Side-chain changes in a minibinder against dynein light chain

The target, dynein light chain: MCHQKAVIKNADMSEMRQDSVECATQALEKCNVEKDIAAQIKKEFDKKYNPTWHCIVGRHFGSYVTHETKHFIYFCLGQVAILLFKSG

The starting binder, 93 residues long: QRLPPRRIDVSGMSDEELVELARRIVRENPELRRLAEEGYPIVIPLGSRFIQLRYENGRLPEVEITSEGAYAPKAAPDKPDDDFGPPGAFSEQ

Here is the predicted structure of the unmutated complex.
């Protein structure tokens, strides 16, 4: 994937923000289906930062989430919006 | 009343109770109501589950519930993605 810039729309996350963007970038290169992209991101974050992460990937959606403090990010990358948060 | 707290305890709730909670969240959030009126799918994560609501003509929303921890919102069957605004047009709370 060329140098796509992520646009962070909202975040309650300190040091994992760049890793979120990097993980999403790699998932977009690897997977073509939005659900598979979301699953890949969740899987990597569960592995690296412990369970339980949740991920939504879509072009157009509204959402409302509850999350653990410092474990929420919502950003656009390419043609999709990505919501990643820990809840448990 | 106020918006639901940032952490909602949904343990023991039935699917019907979760759907009603999700509908209340949309009702109480003006930005989500506006997006719903424009035909956007609204995804409410509650516990380990995702509740997707799609509203058509102010009727009871179509509902999908999943528990996989990863979700991709589904557009209405008769509305392709290009009927919506630009990518990234969405709201979160």
């Amino acid at each position: 994937m060329c140098h796509q810039k992520a646009v962070i729309k909202n975040a309650d996350m300190s040091e994992m923000r760049q890793d979120s963007v990097e993980c999403a970038t790699q998932a977009l290169e690897k997977c073509n289906v939005e659900k598979d992209i979301a699953a890949q991101i969740k899987k990597e974050f569960d592995k690296k930062y412990n369970p339980t992460w949740h991920c939504i990937v879509g072009r157009h959606f509204g959402s409302y989430v509850t999350h653990e403090t410092k474990h929420f990010i919502y950003f656009c990358l390419g043609q999709v919006a990505i919501l990643l948060f820990k809840s448990g | 009343q106020r918006l639901p707290p940032r952490r909602i305890d949904v343990s023991g709730m039935s699917d019907e109770e979760l759907v009603e909670l999700a509908r209340r969240i949309v009702r109480e959030n003006p930005e989500l109501r506006r997006l719903a009126e424009e035909g956007y799918p609204i995804v409410i994560p509650l516990g380990s589950r995702f509740i997707q609501l799609r509203y058509e003509n102010g009727r009871l929303p179509e509902v999908e519930i999943t528990s996989e921890g990863a979700y991709a919102p589904k557009a209405a069957p008769d509305k392709p993605d290009d009927d919506f605004g630009p990518p990234g047009a969405f709201s979160e709370q």

The site centered on the target's strands H54 to G58 and G62 to E68, with the loop carrying H60 and F61 between them. Binder Y71 made backbone hydrogen bonds to the first strand, and binder P41 and V43 to the second. Binder A70 and A72 rested against the target helix bearing K35 and A38. All structures and changes in binding described here were predicted by computation, not measured.

The first variant combined P41Q, A70I and E92L and was expected to be a weaker binder than the start. Binder Q41 kept the backbone bond to target G62 but lost proline's packing against H60 and F61. Binder I70 reached target K42, and L92 met target T66 and T69. The lost packing may have outweighed these gains, though no substitution was isolated.

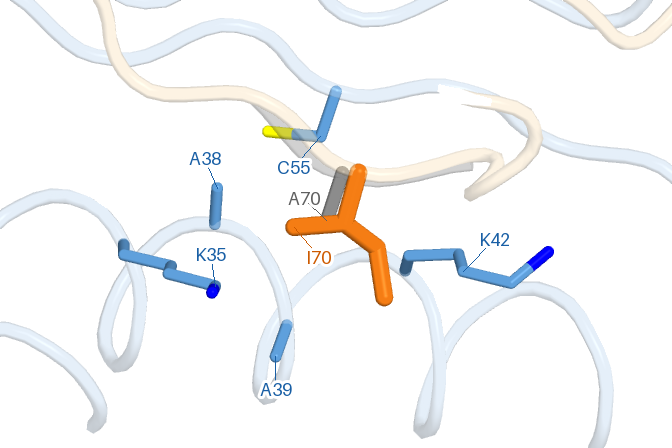
A70I, with the old side chain in gray, the new one in orange, and target residues including A38, A39 and K42 in blue. Dashes in these pictures mark polar contacts in a single prediction; only those that persist from model to model count as bonds in the text.

L32F with Y71N was computed to be unfavorable. In the start, binder L32 lay against target G62 and S63, and Y71 paired with target C55 and V57. The variant could not be placed reliably on the target, so contacts offered no explanation.

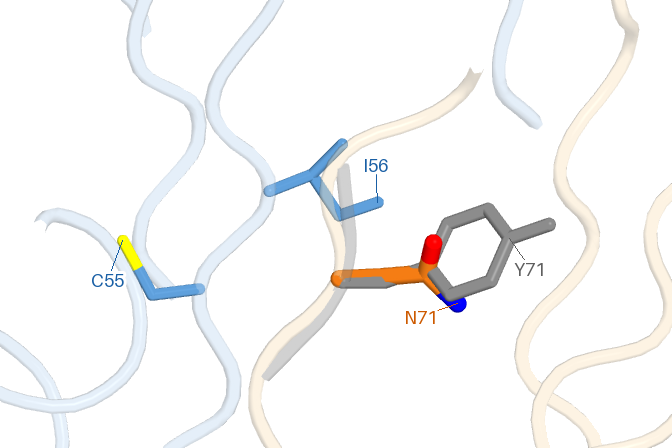
Y71N beside target C55 and I56.

P45L was expected to help, and became the best design so far. The leucine, in the binder's first strand, kept proline's contacts with target V65 and F85 and added H54. Binder L45 and V43 both gained backbone hydrogen bonds to target Y64. Proline has no amide hydrogen to donate, so replacing it probably let the strands pair further.

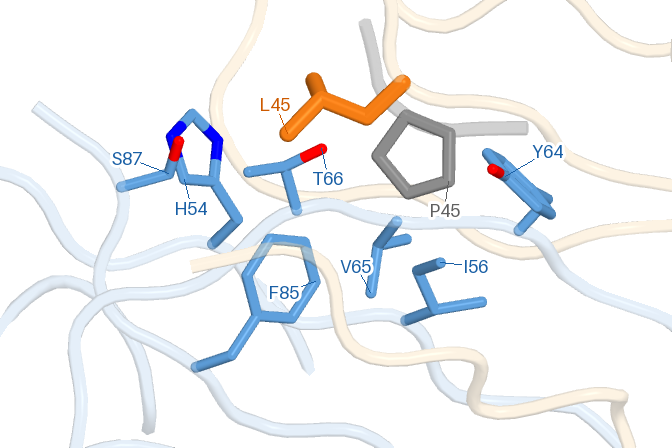
P45L among target H54, Y64, V65 and F85.

Together, L35I, A89S and F90E were expected to hurt. Binder I35 settled against target G62, but S89 barely reached target F72, where alanine had packed, and E90 lost phenylalanine's contact with target Y64. Polar groups plausibly made poor partners for these aromatic rings.

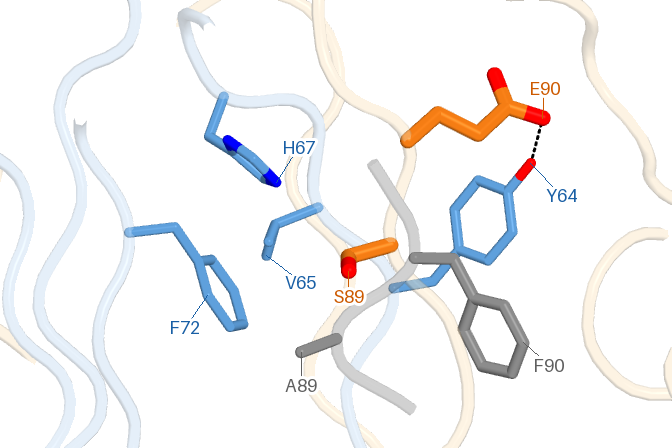
F90E and A89S near target Y64 and F72, with the old binder overlaid on the new pose.

I44V was expected to make little difference and was not kept. Either side chain packed against target Y64, suggesting that isoleucine's extra carbon was dispensable. Binder F90 meanwhile shifted from target Y64 to F72.

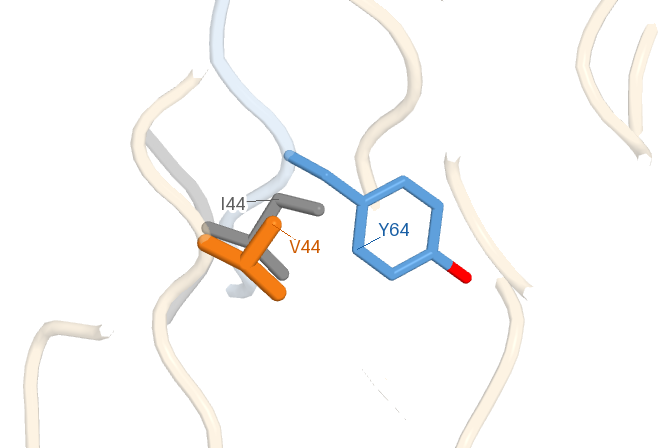
I44V next to target Y64.

P41H was computed to be strongly unfavorable. Like glutamine earlier, histidine preserved the backbone bond to target G62 and gave up the packing against F61. New contacts elsewhere, including binder Y40 on target F61, did not compensate. Proline's compact ring may both fit this spot and steady the binder loop.

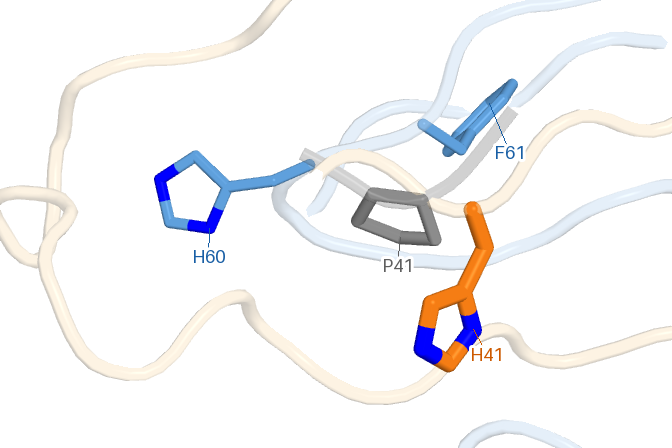
P41H beside target H60 and F61.

The variant carrying R7Y and F90D was expected to be a weaker binder. Binder R7 had only grazed target T66, and Y7 found no stable partner. Binder D90 still touched target Y64, but a carboxylate is costly to shield from water and probably suited that ring less than phenylalanine did. The two effects were not separated.

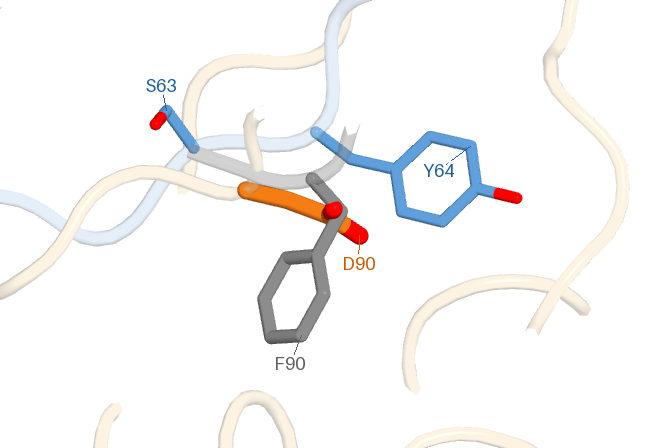
F90D near target S63 and Y64.

Y71F with P73V was computed to be favorable, and both joined P45L in the best design so far. Binder F71 retained the backbone bonds to target C55 and V57 and now packed against I56. Binder V73 left target I56, stayed on F61 and gained a backbone bond to V57. As at binder position 45, removing a proline may have extended strand pairing, although the benefit belonged to the pair.

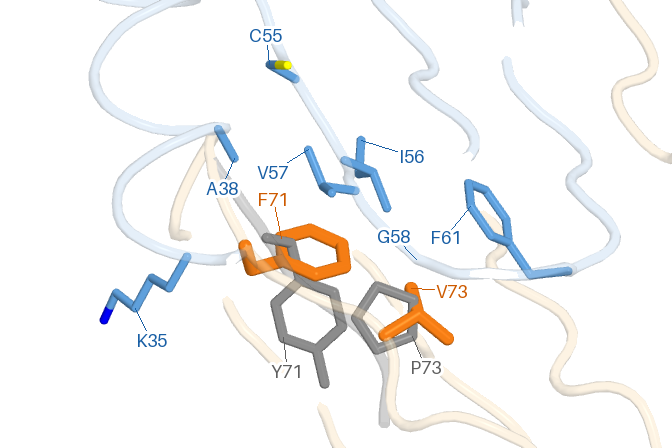
Y71F and P73V along target C55, I56, V57 and F61.

D83G, P87I and G88V were together expected to help, and all were carried forward. Binder I87 covered target F72 as well as Y74. Binder V88 added a backbone bond to target V65 alongside the one to S63, and its side chain met Y64. Binder position 83 remained marginal to the interface, so the gain probably came from the two β-branched residues, which suit strands and offer nonpolar surface to aromatic neighbors.

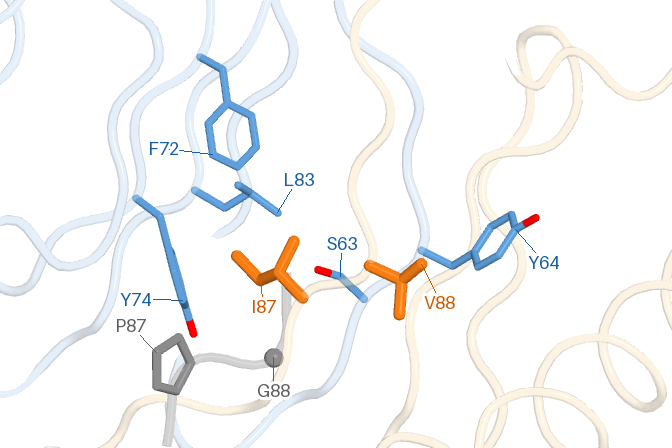
P87I and G88V near target Y64, F72 and Y74, with the old binder overlaid on the new pose.

L35E was expected to give a stronger binder and entered the best design so far. On the binder's second helix, leucine's packing against target F61 gave way to a hydrogen bond from glutamate to H60. A polar partner for that histidine seemed to be worthwhile, even though the salt bridge between binder E68 and target K35 disappeared.

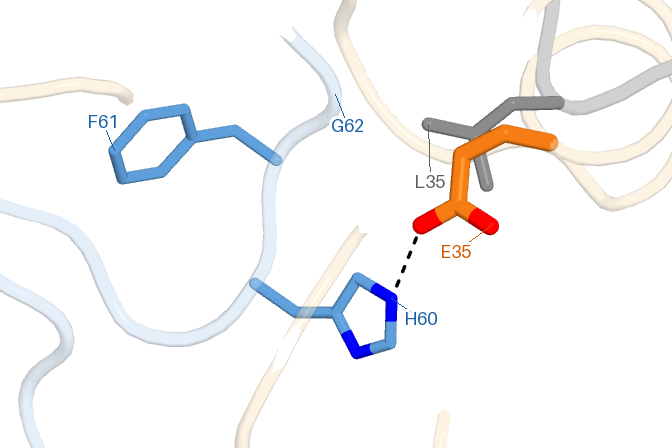
L35E beside target H60, F61 and G62.

The combination of F50H, F84Q and P86S was computed to be unfavorable. Binder H50 hydrogen-bonded to target H54 but lost I56 and F85. Binder F84 had lain across target V7, K9, Y74, F75 and C76, whereas Q84 made only hydrogen bonds, to K9 and the F61 backbone. Binder S86 lost the packing on target G62. The new polar bonds apparently could not replace so much nonpolar contact.

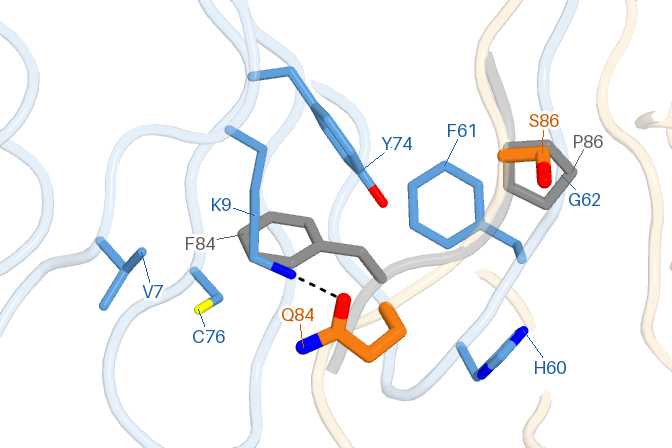
F84Q and P86S among target V7, K9, G62, Y74 and C76.

G69S was computed to be roughly neutral, so glycine stayed. Serine kept this binder loop's backbone bond to target C55 and added contacts with K42 and H54. There seemed to be room for a small side chain but little reward for it.

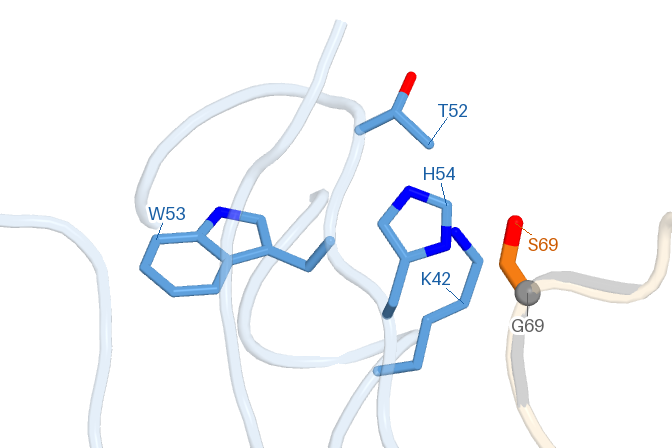
G69S near target K42 and H54.

N29L, P41N and F71V together were expected to leave binding about the same, and were not adopted. Binder L29 gained packing on target Y64, N41 lost it on target F61, and V71 preserved phenylalanine's backbone bonds and contact with target I56. Losing binder P41 therefore did not always lower a variant's standing. Asparagine may have suited the loop better than histidine, or the other changes may have offset a cost.

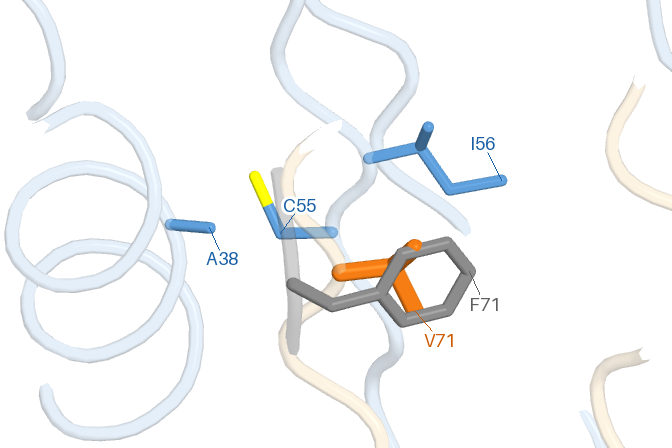
F71V beside target A38, C55 and I56.

S91A was expected neither to help nor to hurt, and serine was retained. Alanine only brushed target T69, where serine had packed, while binder E92 gained a backbone hydrogen bond to that threonine. The serine hydroxyl appeared to contribute little.

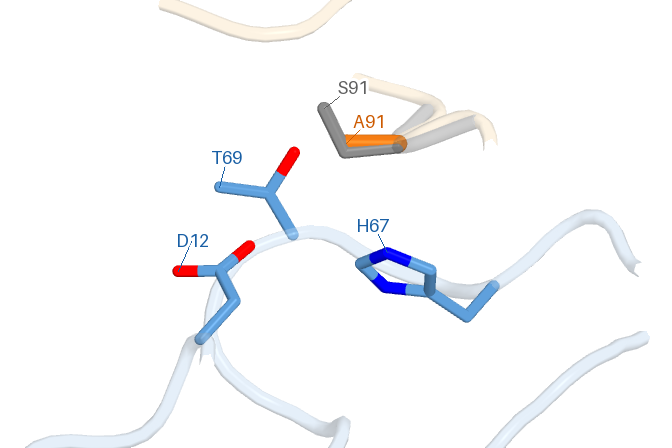
S91A near target D12, H67 and T69.

With G85W and F90N, the design was expected to be a weaker binder. Tryptophan lay against target H60, Y74 and A81, but glycine's backbone hydrogen bond to Y74 was gone. So were binder D81's salt bridge to target R59 and binder F84's contact with target V7. Binder N90 kept its strand pairing but exchanged packing on target Y64 and T66 for a hydrogen bond to Y64. Either substitution could have been responsible.

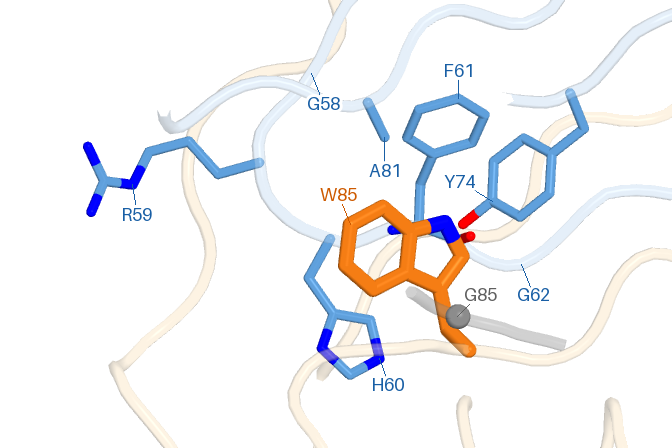
G85W among target R59, H60, Y74 and A81.

F71Y with V73I was expected to hurt. Both binder positions kept their backbone bonds and packing, and I73 additionally reached target I56. The contacts did not explain this result.

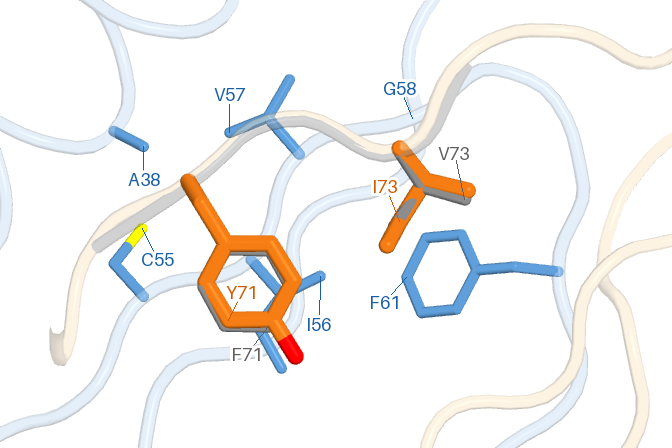
V73I and F71Y along target C55, I56, V57 and F61.

G85E alone was computed to be unfavorable. Glutamate packed against target H60 and Y74 and made a hydrogen bond to Y74 in place of glycine's backbone one. As with tryptophan, binder D81 lost target R59 and binder F84 lost target V7. This suggested that a side chain here pushed the surrounding loop out of position.

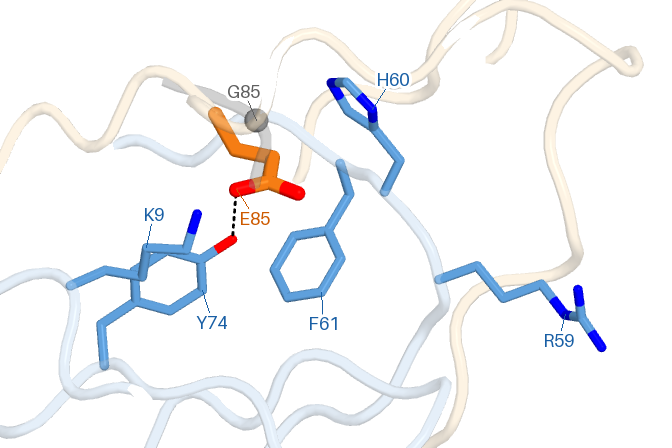
G85E near target R59, H60 and Y74.

Pairing A70T with G85L was expected to hurt. Binder T70 touched the same target helix residues as alanine, A38, A39 and K42. Binder L85 kept the backbone bond to target Y74 and added packing on H60, F61 and Y74, yet binder F71 lost target I56 and D81 again parted from target R59. That salt bridge was missing from every variant that replaced binder G85, consistent with a loop that needed glycine.

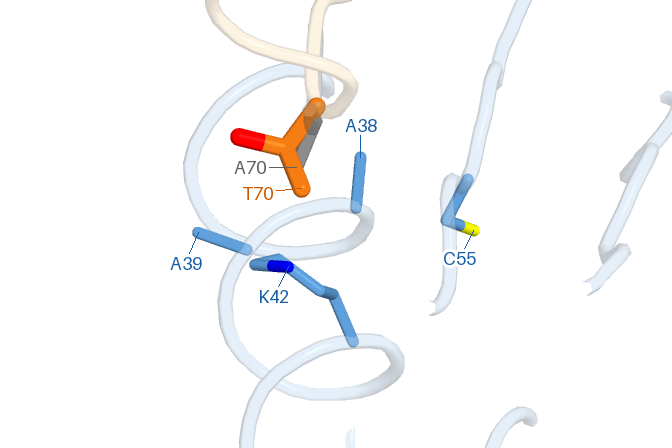
A70T against target A38, A39 and K42.

The best design overall carried L35E, P45L, Y71F, P73V, D83G, P87I and G88V. It was expected to be a far stronger binder than the start, and its interface was predicted with confidence.

Its sequence: QRLPPRRIDVSGMSDEELVELARRIVRENPELRREAEEGYPIVILLGSRFIQLRYENGRLPEVEITSEGAFAVKAAPDKPDDGFGPIVAFSEQ

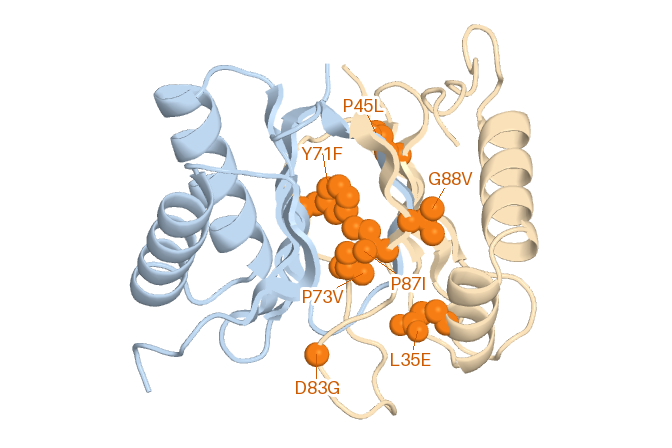
The whole final complex, with the target in pale blue, the binder in pale orange, and side chains that differ from the start as orange spheres.

Against this target, the predictions favored extended backbone pairing supported by nonpolar side chains. Binder positions 41, 43 and 45 paired with target G62 and Y64, positions 69, 71 and 73 with target C55 and V57, and positions 86, 88, 90 and 92 with target S63, V65, H67 and T69. Leucine was preferred to proline at binder position 45. Valine at 73 and 88, isoleucine at 87 and phenylalanine at 71 were favored within combinations. Polar contacts suited the target's loop, with binder E35 at H60 and binder D81 at R59.

The predictions also favored keeping binder P41 against target F61, and glycine at binder position 85. They disfavored histidine at 41, large or charged residues at 85, and variants with polar replacements for binder F50, F84 or F90, although those phenylalanines were only changed alongside other residues. Small changes at binder positions 44, 69 and 91 were tolerated without computed benefit.